Engineer: The target is pyridoxamine 5'-phosphate oxidase from Carnobacteriaceae: MNLIETYNGILNENNYLALATSVEGEANVRVVNYYENPAVPGILYIRTKNDKQKVVEFTANPVVAFATIIKSKYEYIRVQNAVIERCMEPLSEEIKLAFTKREPNFSEKNEGTVFFAIHFQSVSVTINPTSPALTVKF

The starting binder is a nanobody: EVQLVESGGGLVQAGGSLGLSCSASGLIVEKSFNGWYRQAPGKQREFVARIFRSGSIDYADTVKGRFTISRDNAKNTVYLQMNSLKPEDTAVYYCSSISLNGQWYWGQGTLVTVSS

Predicted starting complex, target first:
């Protein structure tokens, strides 16, 4: 089994992740769309409106966790202790490519929209309910 | 072993300026997510400023325009320049760092007192 190919397969067949935050011991979670550039492993991108509560939470504590949403088969990735940061604007071409890969009509200029990069060094890959999760490092 | 050591705290009059520094050992500032927090007497510790690996910077609304975070990768040091200081900025200031594994590290703190 090629774990990197499995990881990439899960990412390519999924559009959503559950993104968990924690501020002063209080946890929160929501589902977000994610975007990735295959040439830049270990980073996922999201966008949101600047006035959303999650943006306040990222600023207070940028350490986050996430799991991809199971769509078919019992396959998902999970990341603990990822670090989220706001992207500098204007977005680099590298970041734009992540968005246009899934949205050919992507426009960076949308009122009140902000972009974040989620950094992680490793992921836990689950491929079936009876096997231990496997670790992929980048 | 990771250590963060703050320096530069002291007593300053309102309207004055003070520069804090945070010397790191056991981790590489350039590869980390570095910031400053503060805790005033009787209050919860609160976020002040953060500089990310990319160079992206966040500030608390209460300090925007007055405080500047920066880093010197060659010296493995993070700075907080505080201008236009107010009595409400009086607090113990803590340097923080988050490693690529999401591990938090904290300094022991340096006291800043702003007199009116």
């Amino acid at each position: 089994m090629n774990l990197i190919e499995t990881y990439n397969g899960i990412l390519n067949e999924n559009n959503y992740l559950a993104l968990a935050t924690s501020v002063e011991g209080e946890a929160n979670v929501r589902v977000v769309n994610y975007y990735e550039n295959p040439a830049v492993p270990g980073i996922l991108y999201i966008r949101t409106k600047n006035d959303k509560q999650k943006v306040v939470e990222f600023t207070a504590n940028p350490v986050v966790a996430f799991a991809t949403i199971i769509k078919s088969k019992y396959e998902y990735i999970r990341v603990q202790n990822a670090v989220i940061e706001r992207c500098m604007e204007p977005l680099s071409e590298e970041i734009k490519l992540a968005f246009t890969k899934r949205e050919p009509n992507f426009s960076e200029k949308n009122e009140g929209t902000v972009f974040f990069a989620i950094h992680f060094q490793s992921v836990s890959v689950t491929i079936n309910p009876t096997s231990p999760a496997l670790t992929v490092k980048f | 072993e990771v250590q963060l050591v703050e320096s530069g705290g002291g007593l300053v009059q309102a309207g004055g300026s003070l520069g804090l520094s945070c010397s790191a050992s056991g981790l590489i500032v350039e590869k980390s997510f570095n910031g400053w927090y503060r805790q005033a007497p009787g209050k919860q510790r609160e976020f002040v400023a953060r500089i990310f690996r990319s160079g992206s910077i966040d500030y608390a609304d209460t300090v925007k325009g007055r405080f500047t975070i920066s880093r010197d990768n060659a010296k493995n040091t993070v700075y907080l320049q505080m201008n236009s200081l107010k009595p409400e900025d009086t607090a113990v200031y803590y340097c923080s760092s988050i490693s690529l594994n999401g591990q938090w590290y904290w300094g022991q703190g340096t006291l800043v007192t702003v007199s009116s």

How does it sit, numbering sequentially along each chain rather than by an antibody scheme?

Analyst: All the structures and binding effects here are computed, and none is measured. In CDR2, Ser54 hydrogen-bonds to target Glu85, while Ser56, Ile57 and Asp58 engage target Arg86, Asp58 through a salt bridge. Arg50 and framework Tyr37 and Phe47 meet the target's helical Thr59 and Ala60. Phe33 in CDR1, with Ile98 and Trp104 in CDR3, covers a nonpolar patch of target Pro62, Val63 and Val83.

Engineer: Phe33 rests against target Val83 and His119. What does Phe33Leu do?

Analyst: The candidate is predicted to bind more weakly than the start. No reliable pose emerges, though the smaller leucine may fill this space less well in these surroundings.

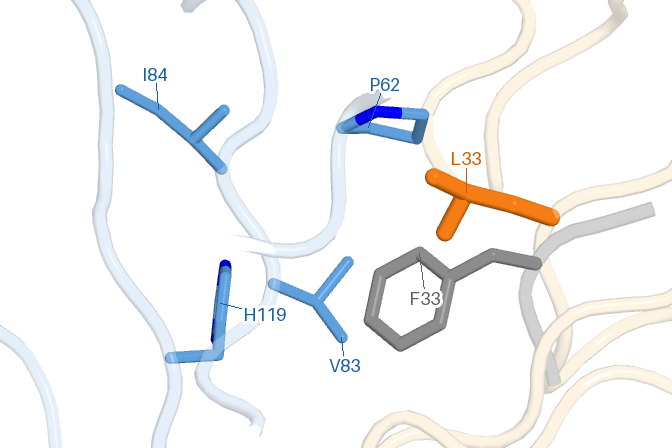
Phe33Leu, with the old side chain gray, the new one orange, and target residues including Val83 and His119 blue. The close-ups each come from a single predicted structure, whose polar contacts are dashed; the discussion ignores those that don't recur across predictions.

Engineer: And Ser56Lys? The serine hydrogen-bonds to the backbone of target Arg86.

Analyst: Predicted affinity decreases sharply, and the binder's placement is uncertain. A long, positive side chain probably sits poorly beside that arginine.

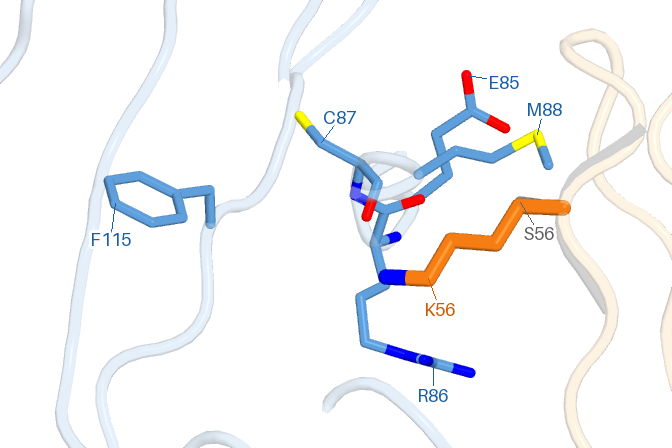
Ser56Lys, overlaid on the earlier pose near target Glu85, Arg86 and Met88.

Engineer: Phe52 in CDR2 lies against target Glu85. What about Phe52Tyr?

Analyst: This candidate is predicted to bind more tightly and becomes the current lead. Tyrosine keeps that contact, and binder Asp58 now meets target Thr59. A ring with a hydroxyl may better suit this polar surface.

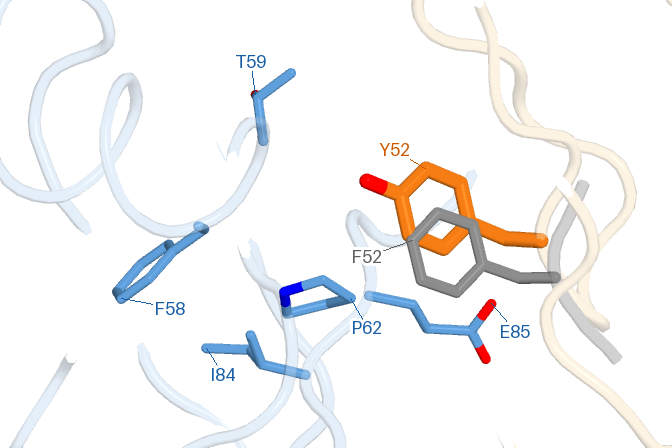
Phe52Tyr near target Thr59, Ile84 and Glu85.

Engineer: In CDR3, Leu100 contacts target Gln121, while Asn101 grazes target Asn81 and Gln121. How do Leu100Val and Asn101Ser fare together?

Analyst: Predicted affinity decreases greatly against the current lead, with no dependable pose. Shorter, beta-branched valine could lose reach or distort the loop, but this pairing cannot separate the mutations.

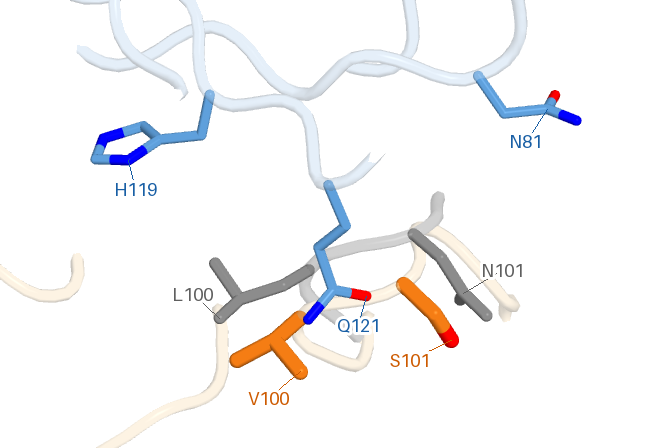
Leu100Val and Asn101Ser, overlaid on the earlier pose near target Asn81 and Gln121.

Engineer: Ser99 in CDR3 only brushes target Val83. What happens with Ser99Gly?

Analyst: It is predicted to bind much more weakly, and its contacts are unresolved. With so little contact to lose, a plausible cause is that glycine makes the loop too flexible.

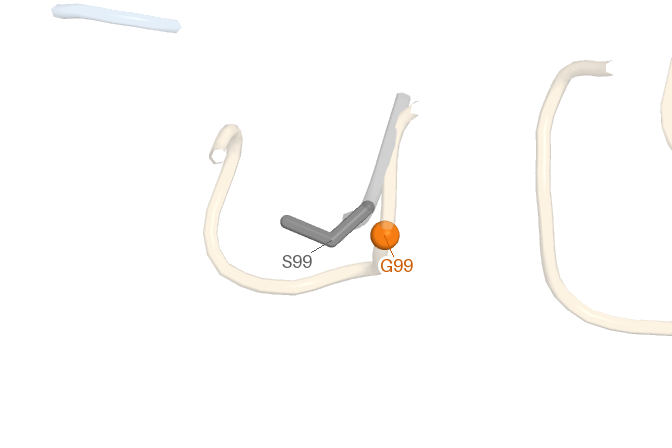
Ser99Gly, with no target residue near enough to draw.

Engineer: What about Leu100Lys, replacing the leucine against target Gln121?

Analyst: Predicted affinity decreases, and no clear pose forms. Leucine's particular nonpolar shape may support this edge better than a flexible, charged chain.

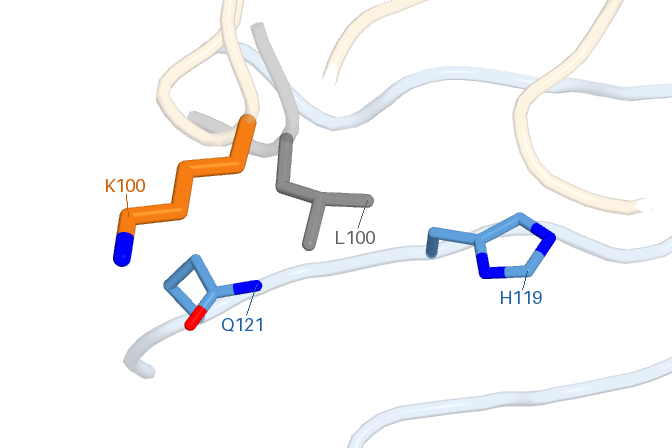
Leu100Lys beside target His119 and Gln121.

Engineer: Gly102 in CDR3 skims target Val63, Asn81 and Val83. What does Gly102Ile give?

Analyst: A candidate predicted to bind far more weakly, without a trustworthy placement. Isoleucine may crowd the target, or the loop may need backbone angles that favor glycine.

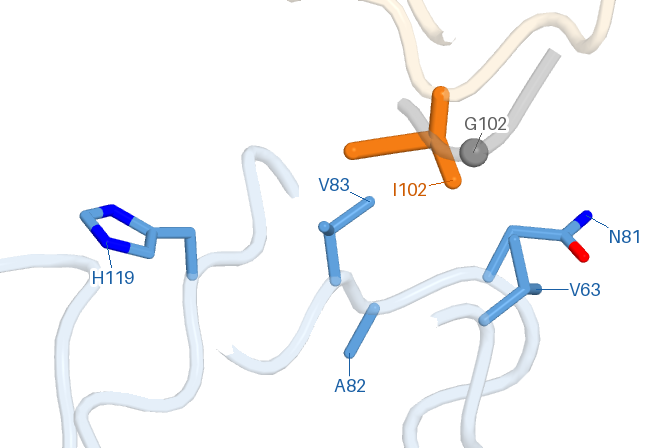
Gly102Ile near target Val63, Asn81 and Val83.

Engineer: And Ser99Asp, at the serine lightly touching target Val83?

Analyst: Predicted affinity increases, so the mutation joins Tyr52 in the current lead. Aspartate still hardly reaches target Val83, but binder Ile98 now presses against that valine. The benefit may be indirect, through the shape of CDR3.

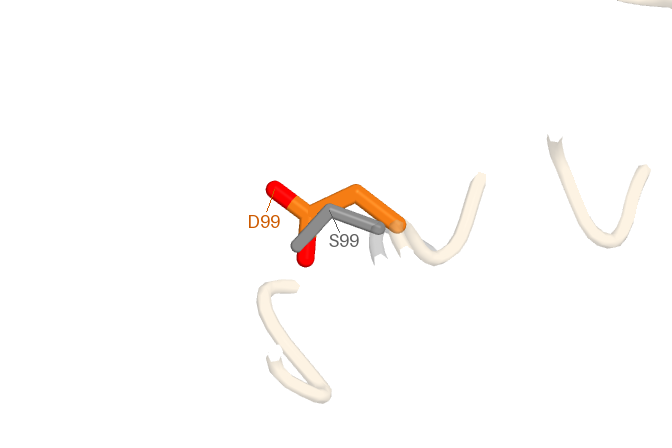
Ser99Asp, with no target residue within drawing distance.

Engineer: Arg50 in CDR2 hydrogen-bonds to the backbone of target Thr59 and leans on target Pro62. Ile98 covers target Pro62, Val63 and Val83. What about Arg50Met with Ile98Leu?

Analyst: The pair is predicted to bind more weakly. Both keep their packing, but methionine cannot make the hydrogen bond. Binder Phe33 gains target Pro62 and Ile84, and binder Arg53 forms a salt bridge with target Glu85, while Leu100 loses target Gln121 and Trp104 loses target Asn61. The missing bond may matter, though neither mutation is isolated.

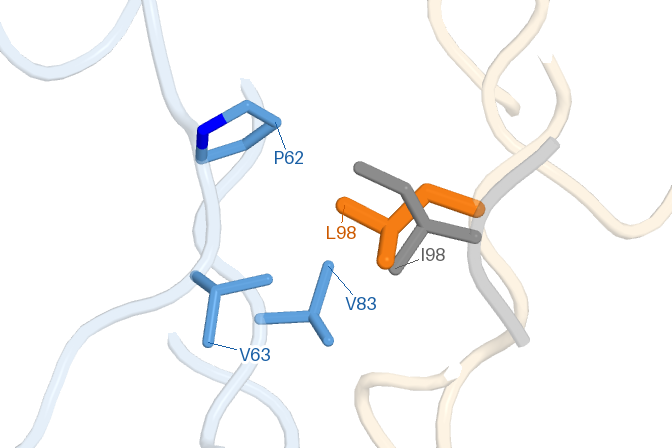
Ile98Leu beside target Pro62, Val63 and Val83.

Engineer: What does Arg50Gly do alone, at that same contact with target Thr59 and Pro62?

Analyst: Predicted affinity decreases steeply, leaving no credible pose. Glycine offers neither the side-chain hydrogen bond nor the packing, so an anchor is probably lost.

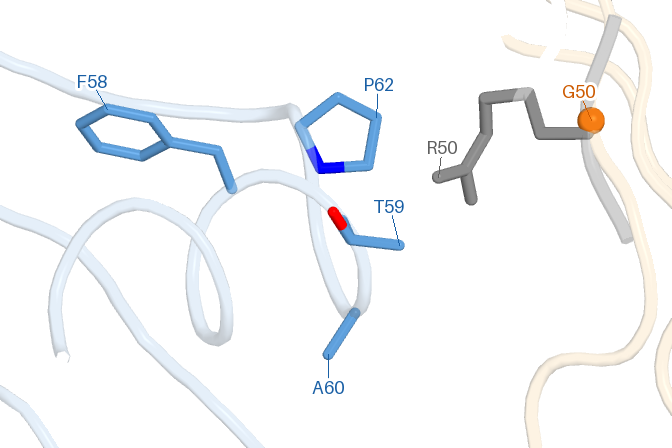
Arg50Gly near target Thr59, Ala60 and Pro62.

Engineer: In the current lead, Ser56 only grazes target Arg86, Cys87 and Met88. How about Ser56Ala?

Analyst: It is predicted to bind more tightly and is carried forward. Alanine nestles against target Arg86 and Met88, and binder Tyr52 also reaches that arginine. A methyl group likely suits the methionine and the arginine's hydrocarbon stem, without lysine's bulk or charge.

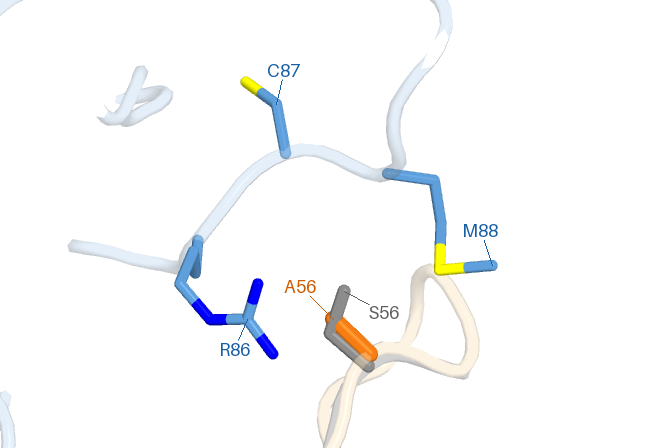
Ser56Ala beside target Arg86, Cys87 and Met88.

Engineer: Ser54 hydrogen-bonds to target Glu85 through both backbone and side chain, and also to the backbone of target Arg86. What follows from Ser54Tyr?

Analyst: Predicted affinity decreases. Tyrosine lies against target Glu85 and keeps its backbone bond, but the side-chain bonds disappear. Binder Arg53 also loses its backbone bond to that glutamate, and Ile98 loses target Val83. The ring probably puts the hydroxyl too far out to stand in for serine's.

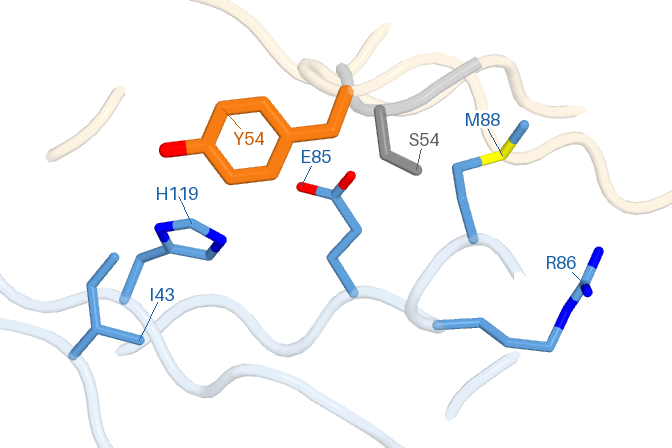
Ser54Tyr near target Glu85, Arg86 and Met88.

Engineer: Trp104 sits on target Asn61, Pro62 and Val63, and Gly102 skirts target Val63, Asn81 and Val83. What about Gly102Asp with Trp104Phe?

Analyst: That candidate is predicted to bind much more weakly and cannot be placed reliably. Aspartate may disturb the loop or bring charge against the valines, and phenylalanine offers less surface. Either could be responsible.

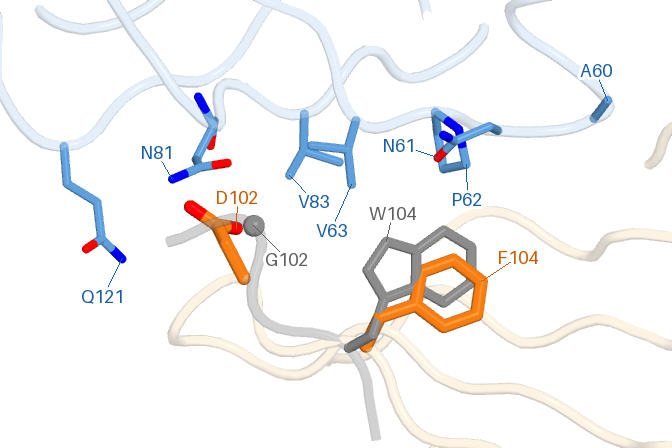
Trp104Phe and Gly102Asp near target Asn61, Pro62, Val63 and Val83.

Engineer: Tyr52 contacts target Glu85 and Arg86. How does Tyr52His compare?

Analyst: Predicted affinity is about unchanged, so the current lead keeps tyrosine. Histidine holds target Glu85 but not Arg86, suggesting that a polar ring against the glutamate matters more.

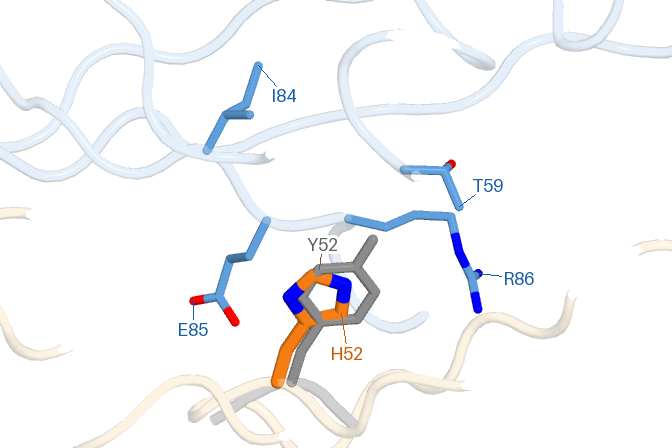
Tyr52His beside target Glu85 and Arg86.

Engineer: Phe33 now touches target Val83 and Glu85, and Ile98 touches target Pro62, Val63 and Val83. What do Phe33Trp and Ile98Ala do together?

Analyst: There is a large decrease in predicted affinity, with no convincing pose. Tryptophan may be too bulky, or alanine may leave the nonpolar patch uncovered; their effects cannot be separated.

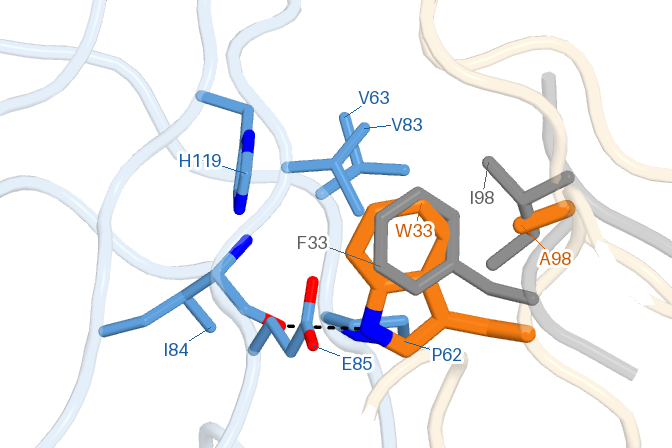
Phe33Trp and Ile98Ala near target Pro62, Val63, Val83 and Glu85.

Engineer: And Phe33Leu with Asn34Met? Phe33 has those same contacts, while its CDR1 neighbor Asn34 has no lasting contact with the target.

Analyst: This pair is predicted to bind more tightly and enters the current lead. Leu33 touches target Pro62, Val83 and Glu85, while Met34 makes no consistent contact. Binder Arg53 gains packing and a salt bridge with target Glu85, plus a hydrogen bond to target His119. In exchange, Ser54 loses its backbone bond to target Glu85, and both Ser54 and Ile57 lose bonds to target Arg86.

Phe33Leu alone decreases predicted affinity in the starting design, so leucine seems to depend on Met34, the other retained mutations, or both.

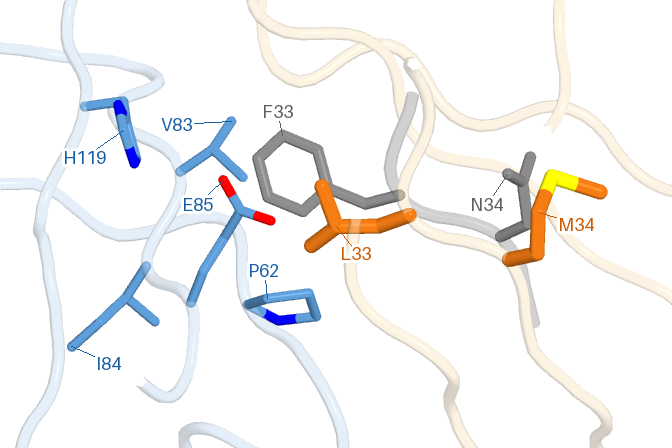
Phe33Leu and Asn34Met near target Pro62, Val83, Glu85 and His119.

Engineer: What about Asn101Ser alone, where asparagine just reaches target Asn81 and Gln121?

Analyst: Predicted affinity stays about level, and the current lead stands. Serine makes the same faint contacts. That points toward valine as the problem in the earlier pairing with Leu100Val, although the background differs.

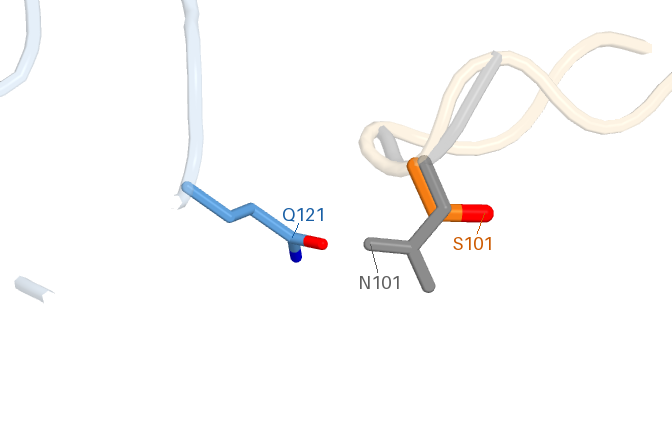
Asn101Ser near target Gln121.

Engineer: Which design comes out best overall?

Analyst: The one carrying Phe33Leu, Asn34Met, Phe52Tyr, Ser56Ala and Ser99Asp: EVQLVESGGGLVQAGGSLGLSCSASGLIVEKSLMGWYRQAPGKQREFVARIYRSGAIDYADTVKGRFTISRDNAKNTVYLQMNSLKPEDTAVYYCSSIDLNGQWYWGQGTLVTVSS

It is predicted to bind far more tightly than the start, with a confidently modelled interface.

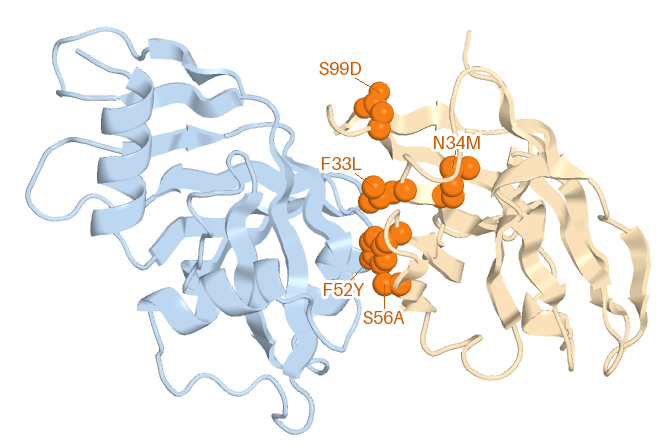
The final complex, with the target pale blue, the binder pale orange and side chains that differ from the start as orange spheres.

Engineer: What does this target want from a binder?

Analyst: The predictions favor nonpolar cover over target Pro62, Val63 and Val83, supplied by binder Ile98, Trp104 and Leu33, the last in company with Met34. Beside that patch, binder Arg50 and Tyr37 hydrogen-bond to the target backbone at Thr59 and Ala60, with binder Phe47 packed alongside.

Around target Glu85 and Arg86, they favor complementary charges from binder Arg53 and Asp58, a polar ring at 52, a short side chain such as serine at 54, and a small nonpolar one at 56. In CDR3 they favor Asp99, Leu100 and Gly102, perhaps for loop shape, since none makes a firm contact in the final model.

They disfavor lysine at binder positions 56 and 100, tyrosine at 54, glycine at 50 or 99, and bulk at 102.